Shaping a nanobody interface against excinuclease ABC subunit A

The target is excinuclease ABC subunit A from Gammaproteobacteria, or possibly one domain of it: MYDAHAAIERGLSEGILDGSVSFYFGDSEHPEVLEKMGPVQSNKKTNAFNKTDAEACEWAFLGAMKALQARAKQAGANAVINIKSNYRNKEVSDNNRFECGAGTLMAGTAIKGTLAKIR

The starting binder is a 116-residue nanobody: EVQLVESGGGQVETGGSLRLSCQASGSLSSLRLMAWFRQRPGKEREFVATIRMRDDETTYGSSVKGRFTISRDNAKSTVYLQMNSLKPEDTAVYYCYAYGNGPNSWGQGTQVTVSS

Co-folded model of the target and the binder:
Amino acid sequence: MYDAHAAIERGLSEGILDGSVSFYFGDSEHPEVLEKMGPVQSNKKTNAFNKTDAEACEWAFLGAMKALQARAKQAGANAVINIKSNYRNKEVSDNNRFECGAGTLMAGTAIKGTLAKIR
Amino acid sequence: EVQLVESGGGQVETGGSLRLSCQASGSLSSLRLMAWFRQRPGKEREFVATIRMRDDETTYGSSVKGRFTISRDNAKSTVYLQMNSLKPEDTAVYYCYAYGNGPNSWGQGTQVTVSS
């Protein structure tokens, strides 16, 4: 399991994430939901060459989160709530961490959640 | 959740300078990152600058690099954006942003208007 908040921090610092969509993991508290806009999921792999497992997994996760951000914006949502890992179709809910598989050549993660408009 | 209040906006001539302030309701050391974003008229909110709380590492958007500087004062729980060599295209509402170990926080924004 890897630190989701450290990865999001990096994504914001590098402009991969733009802050327009808020991400709430597991059962973390979030503002009042005004409208739930359906499930969303992203599966992402990245090249692990010359990267530590943590670096490769961070990049795969950021790719997935960027995709969730884009889908939220397209739907008019400002948040993705109840985010959990779905790596290899095994749901793992954690408020602070994500699951990722890292091999010699590739790292992969699967992230799912609910698109929402929050107050 | 931390509360954020921006100040320091206003009207300035092209080539001028402004310093924006963002005061947080708690210690900055409890946060992972603070940032400035802006929303230009008719545009989506865009990244301007970040500062990482643990080591003061900073990043900047390409359109502001070399002209804007993000900094902080822990004793005042405040983050600053020094904006130099301002251009009309810098006209926007500037938002302070904080990211911790959970929910993110936004300020209400402060208007910056750069006249030609």

Residues are numbered sequentially along each chain, without an antibody numbering scheme. Nothing here was measured; the structures and outcomes are all computational predictions.

The target site combines a helical face (His5, Ala6, Ile8, Glu9, Leu12 and Ser13) with nearby Asp3, a loop from Asp18 to Val21 and a strand from Ser22 to Tyr24.

The nanobody meets the helix with Arg32 and Leu33 of CDR1, and Thr50, Arg52 and Thr59 of CDR2. CDR3 adds Tyr97, Tyr99 and Asn101 there, then reaches the strand with Pro103 and Asn104. Framework residues touch the target's Asp18, Gly19 and Lys73. Each variant carries substitutions in the nanobody and is compared with the incumbent, the best design so far, from which it is made.

With Leu33Tyr/Thr59Pro/Asn104His, predicted affinity is lower. In the incumbent, Leu33 rests on target Glu9, while Thr59 and Asn104 hydrogen-bond to the target's Ser13 backbone and Ser22, respectively. The variant cannot be placed reliably, so what replaces those contacts is unknown.

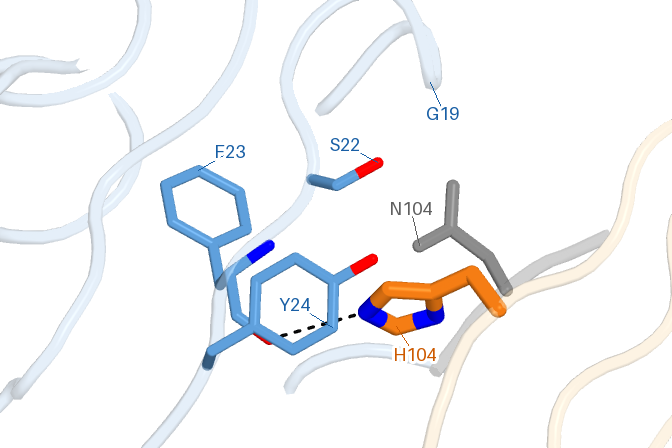
Asn104His beside target Gly19, Ser22, Phe23 and Tyr24, with the old side chain gray, the new one orange and target residues blue. The close-ups each come from a single predicted structure, whose polar contacts are dashed; the description keeps to bonds found in a majority of the models.

Arg32Leu/Leu33His sends computed binding sharply down. Arg32 forms a salt bridge with target Asp3 and lies against His5 and Ala6. Leucine cannot supply that charge, a plausible cost, but there is no dependable model of the complex and the neighboring histidine may contribute.

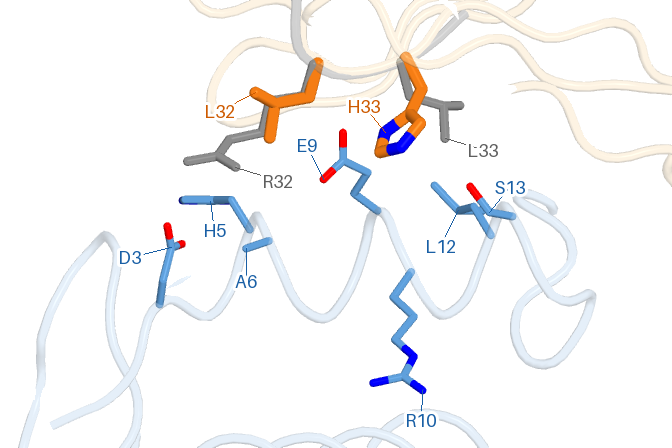
Arg32Leu/Leu33His overlaid on the incumbent's pose, near target Asp3, His5, Ala6 and Glu9.

Under Tyr99Val/Pro103Trp, the modelled interface deteriorates badly. Tyr99 hydrogen-bonds to target His5 and covers Ile8 and Leu12, while Pro103 sits on target Tyr24. The new arrangement is uncertain, but valine lacks tyrosine's reach and hydroxyl, and tryptophan replaces a compact residue that restrains CDR3.

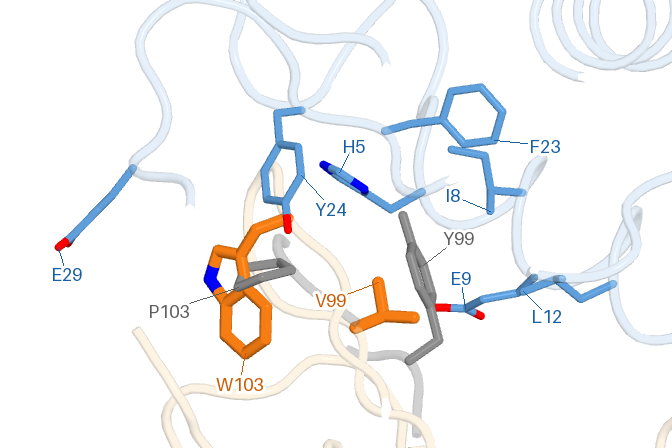
Tyr99Val/Pro103Trp with target residues including His5, Ile8, Leu12 and Tyr24.

Leu33Ile/Gly102Phe lowers predicted affinity. Isoleucine shifts the branch point of the side chain facing target Glu9, and phenylalanine replaces a CDR3 glycine that only grazes target His5. Lost loop flexibility could matter, though no trustworthy placement is available to show it.

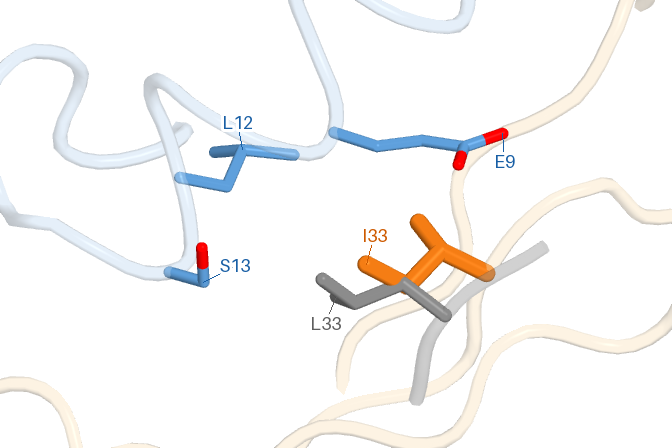
Leu33Ile beside target Glu9, Leu12 and Ser13.

Computed binding goes down with Arg32Glu/Tyr97Leu/Gly100Tyr. The variant reverses the charge facing target Asp3, removes a ring from target Leu12 and Gly19, and enlarges a glycine that skims target His5. Charge repulsion is a reasonable suspect, but the new contacts are unresolved.

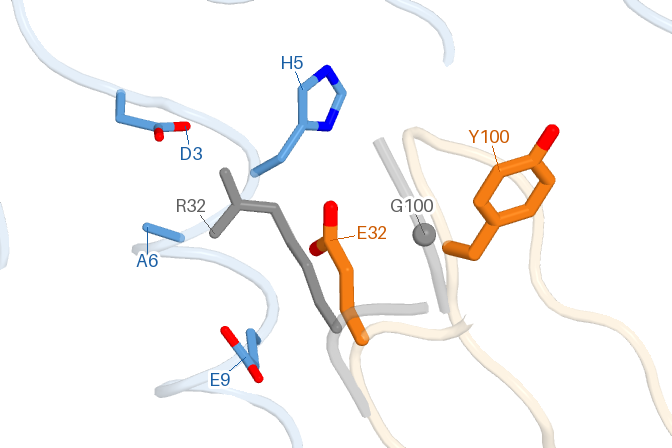
Arg32Glu and Gly100Tyr near target Asp3, His5, Ala6 and Glu9.

For Arg52Ser/Tyr97Asn, predicted affinity is much lower. Arg52 normally leans on target Glu9, and Tyr97 spans target Leu12 and Gly19. Both replacements are shorter and polar, so they may leave those surfaces uncovered, although the variant's position on the target is uncertain.

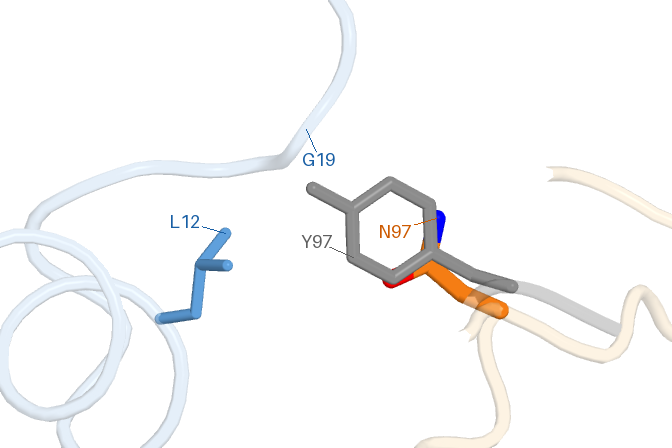
Tyr97Asn beside target Leu12 and Gly19.

Leu33Pro/Arg52Met/Asn101Ser makes the modelled interface deteriorate severely. Positions 33 and 52 both flank target Glu9, and Asn101 hydrogen-bonds through its backbone to target His5. No convincing complex emerges; proline may distort CDR1, and methionine removes a positive charge beside an acidic residue.

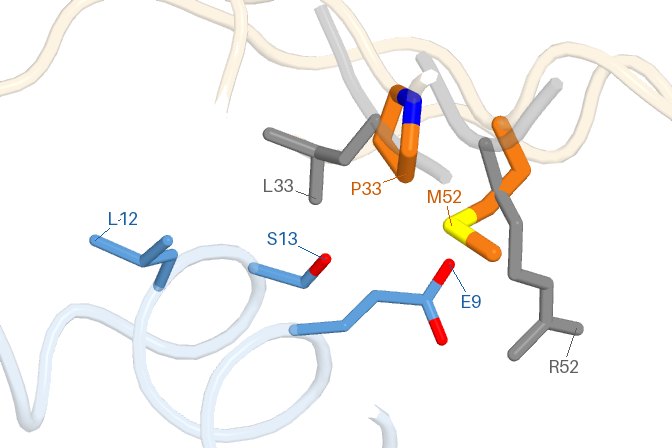
Leu33Pro and Arg52Met overlaid on the incumbent's pose, with target Glu9, Leu12 and Ser13.

With Leu33Gly/Asn104Asp, computed binding drops steeply. Glycine deletes the side chain resting on target Glu9, while aspartate turns the neutral partner of target Ser22 into an acid. Either could hurt at this already acidic site, but the geometry is too uncertain to say.

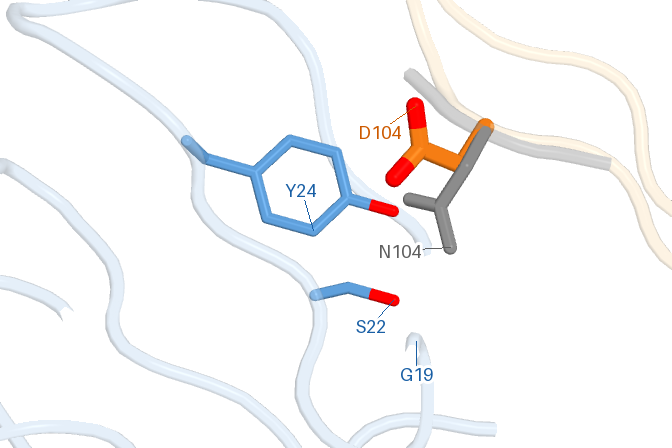
Asn104Asp overlaid on the incumbent's pose, near target Gly19, Ser22 and Tyr24.

Predicted affinity is far lower for Leu33Asn/Tyr99Phe/Asn101His. Phenylalanine keeps the ring at 99 but lacks the hydroxyl for hydrogen bonding to target His5. The other substitutions alter neighbors of target Glu9 and His5, and the variant has no reliable placement, so the hydroxyl alone cannot be blamed.

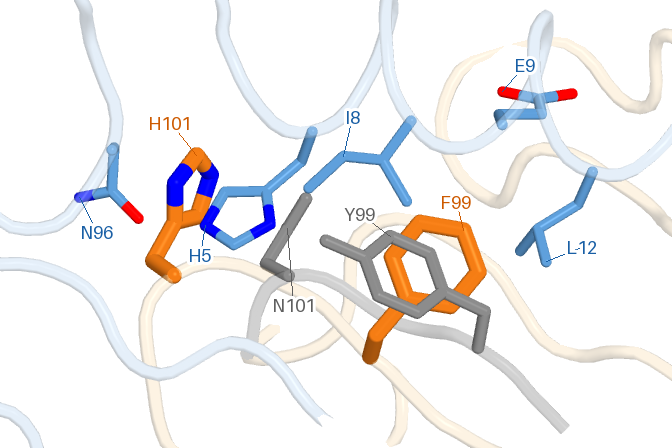
Tyr99Phe and Asn101His with target His5, Ile8, Glu9, Leu12 and Asn96.

With Thr50Ser/Asn104His, the modelled interface improves, and this variant becomes the incumbent. His104 gives up the hydrogen bond to target Ser22 but lies across Gly19, Val21 and Ser22. The smaller Ser50 hardly reaches target Ser13, which framework Phe47 now contacts, and Leu33 extends to target Leu12.

Meanwhile, Phe37 leaves target Asp18, Glu44 loses its salt bridge to target Lys73, and Thr59 loses its hydrogen bond to target Ser13. The nanobody seems to settle differently, with broader packing outweighing the losses, though neither substitution is tested alone.

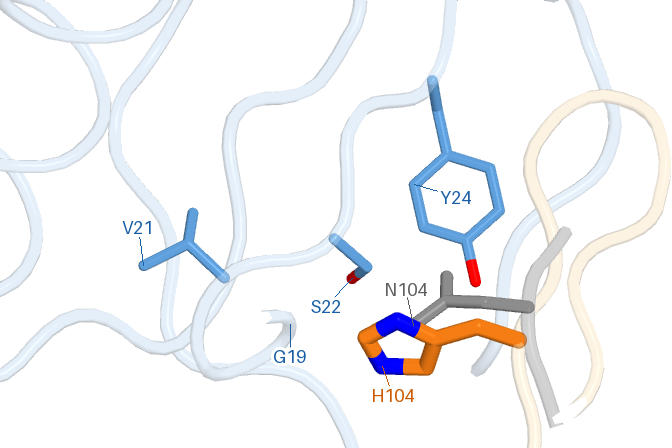
Asn104His beside target Gly19, Val21, Ser22 and Tyr24.

Tyr99Asn/His104Leu takes computed binding far down. It removes both the ring covering target His5, Ile8 and Leu12 and the ring lying on target Gly19, Val21 and Ser22. Flat side chains with polar groups may suit these surfaces better, although the replacements' contacts cannot be assigned.

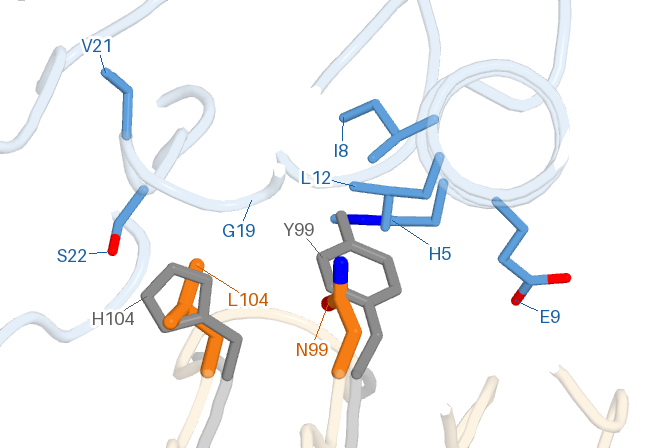
Tyr99Asn/His104Leu with target residues including His5, Leu12, Val21 and Ser22.

Asn101Tyr/Pro103Arg gives lower predicted affinity. Tyrosine touches target His5 as asparagine does, but Arg103 finds no lasting partner in place of proline's contact with target Tyr24. That loss may outweigh the restored Glu44 salt bridge to target Lys73 and new hydrogen bonds from the Gly102 backbone to target His5 and from His104 to the target's Phe23 backbone.

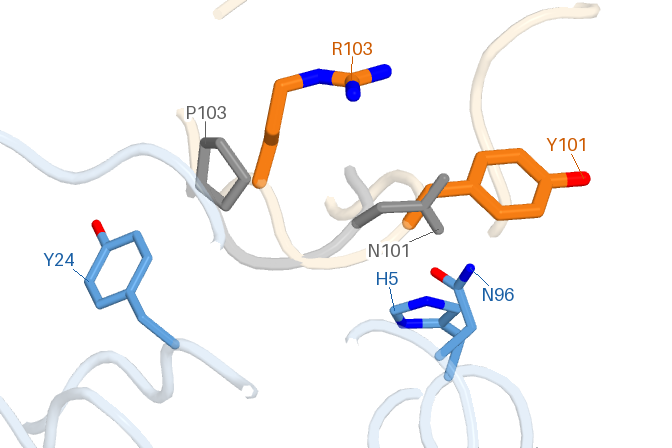
Asn101Tyr/Pro103Arg near target His5, Tyr24 and Asn96.

Computed binding goes up with Thr59Pro/Asn101Ala, and both substitutions carry forward. Pro59 rests on target Ser13 and Ala101 on target His5, just as their predecessors do, while Leu33 slips off target Leu12. These contacts do not explain the gain; a change in the loops' preferred shapes is one possibility.

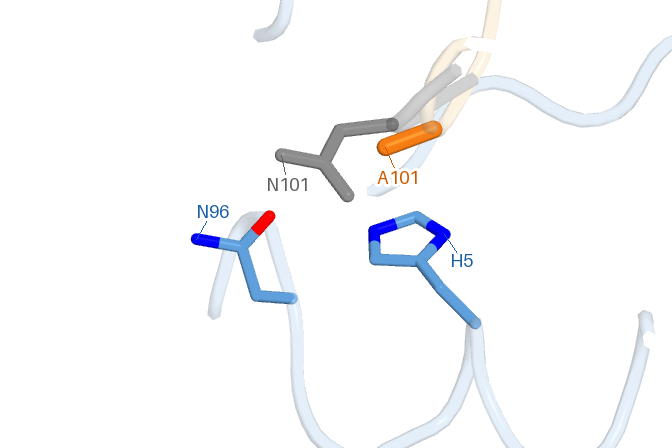
Asn101Ala beside target His5 and Asn96.

Leu31Phe/Leu33Tyr/Gly100Ser raises predicted affinity and becomes the incumbent. Where leucine touches only target Glu9, Tyr33 also covers Leu12 and hydrogen-bonds to both the side chain and backbone of target Ser13. Phe37 now reaches target Leu12, and Ser50 hydrogen-bonds to target Ser13. Positions 31 and 100 make no persistent target contact before or after, so tyrosine offers the most visible explanation, though indirect help from the others remains possible.

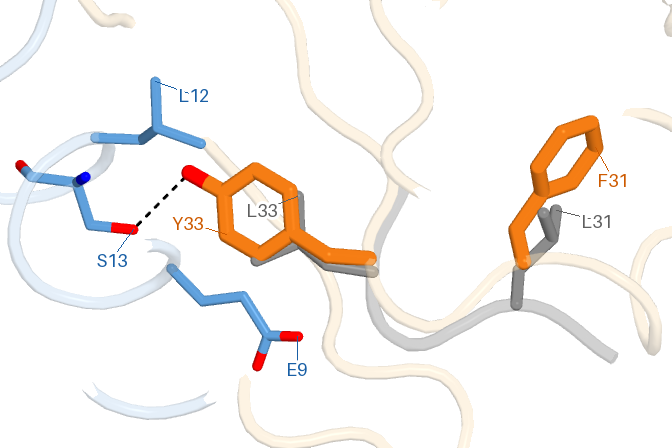
Leu33Tyr and Leu31Phe with target Glu9, Leu12 and Ser13.

With Tyr33Leu/Ala101Arg/Gly102Asn, the modelled interface deteriorates greatly. Leu33 retains only target Glu9, and the hydrogen bonds from positions 33 and 50 to target Ser13 disappear, probably a substantial cost. Arg101 still touches target His5, while Asn102 makes only glancing contacts. Phe37 shifts from target Leu12 to Asp18, and Glu44 regains target Lys73 but approaches the like-charged Asp18.

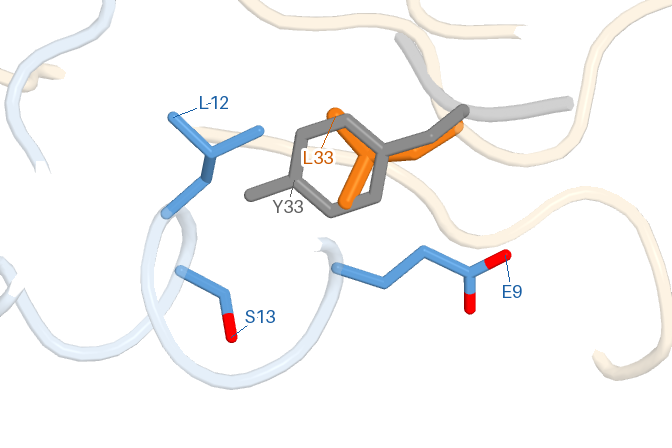
Tyr33Leu beside target Glu9, Leu12 and Ser13.

Tyr33Met/Pro103Lys leaves predicted affinity much lower. Methionine keeps the contact with target Glu9 but reproduces neither tyrosine's packing on Leu12 nor its hydrogen bonds to Ser13. Lys103 merely brushes target Tyr24 and Glu29. Ser50 also loses its bond to target Ser13 and Tyr97 leaves target Gly19, suggesting a loosening across the site.

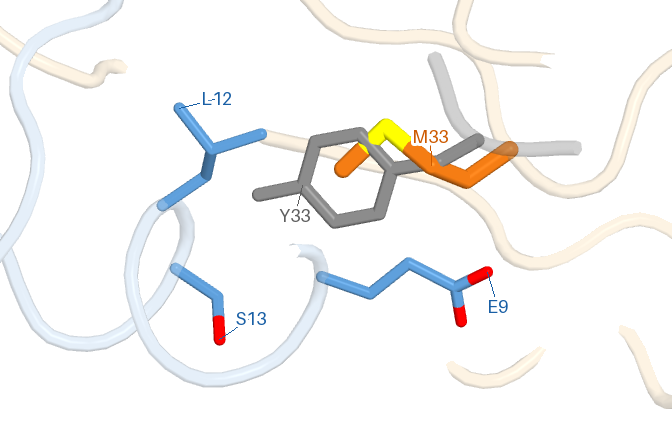
Tyr33Met beside target Glu9, Leu12 and Ser13.

The best design overall carries Leu31Phe/Leu33Tyr/Thr50Ser/Thr59Pro/Gly100Ser/Asn101Ala/Asn104His. Its interface is confidently modelled, and its predicted affinity is far higher than at the start.

Its sequence is: EVQLVESGGGQVETGGSLRLSCQASGSLSSFRYMAWFRQRPGKEREFVASIRMRDDETPYGSSVKGRFTISRDNAKSTVYLQMNSLKPEDTAVYYCYAYSAGPHSWGQGTQVTVSS

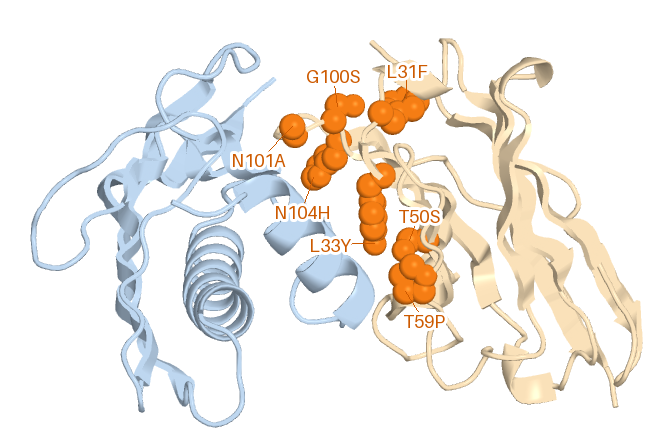
The whole final complex, with the target pale blue, the nanobody pale orange and side chains that differ from the start as orange spheres.

This design contains all of Leu33Tyr/Thr59Pro/Asn104His, the combination that lowers computed binding in the starting nanobody. The effect of a substitution therefore appears to depend on its surroundings. Perhaps the smaller Ser50 makes room for Tyr33 around target Ser13, although no variant isolates that pairing.

Along the target helix, the predictions favor aromatic side chains that combine packing with hydrogen bonding. Binder Tyr33 covers target Glu9 and Leu12 and, with Ser50, bonds to target Ser13. Tyr99 engages target His5 and Ile8, while Tyr97 spans target Leu12 and Gly19. A positive charge suits position 32, where arginine ends up pairing with target Asp3 and Glu9. Along the loop and strand, the preferred partners are His104 for target Val21 and Ser22 and compact Pro103 for target Tyr24. Framework Arg45 and Trp106 add hydrogen bonds to the backbones of target Asp18 and Gly19, respectively.

The predictions disfavor removing the positive charge at binder position 32 or 52, replacing the tyrosines at 33, 97 or 99, enlarging Gly102, or putting a long basic side chain at 103. Because every variant combines substitutions, these preferences are best read as a set: polar aromatic rings against the helix, a positive charge near its acids, and a compact CDR3 turn against the strand.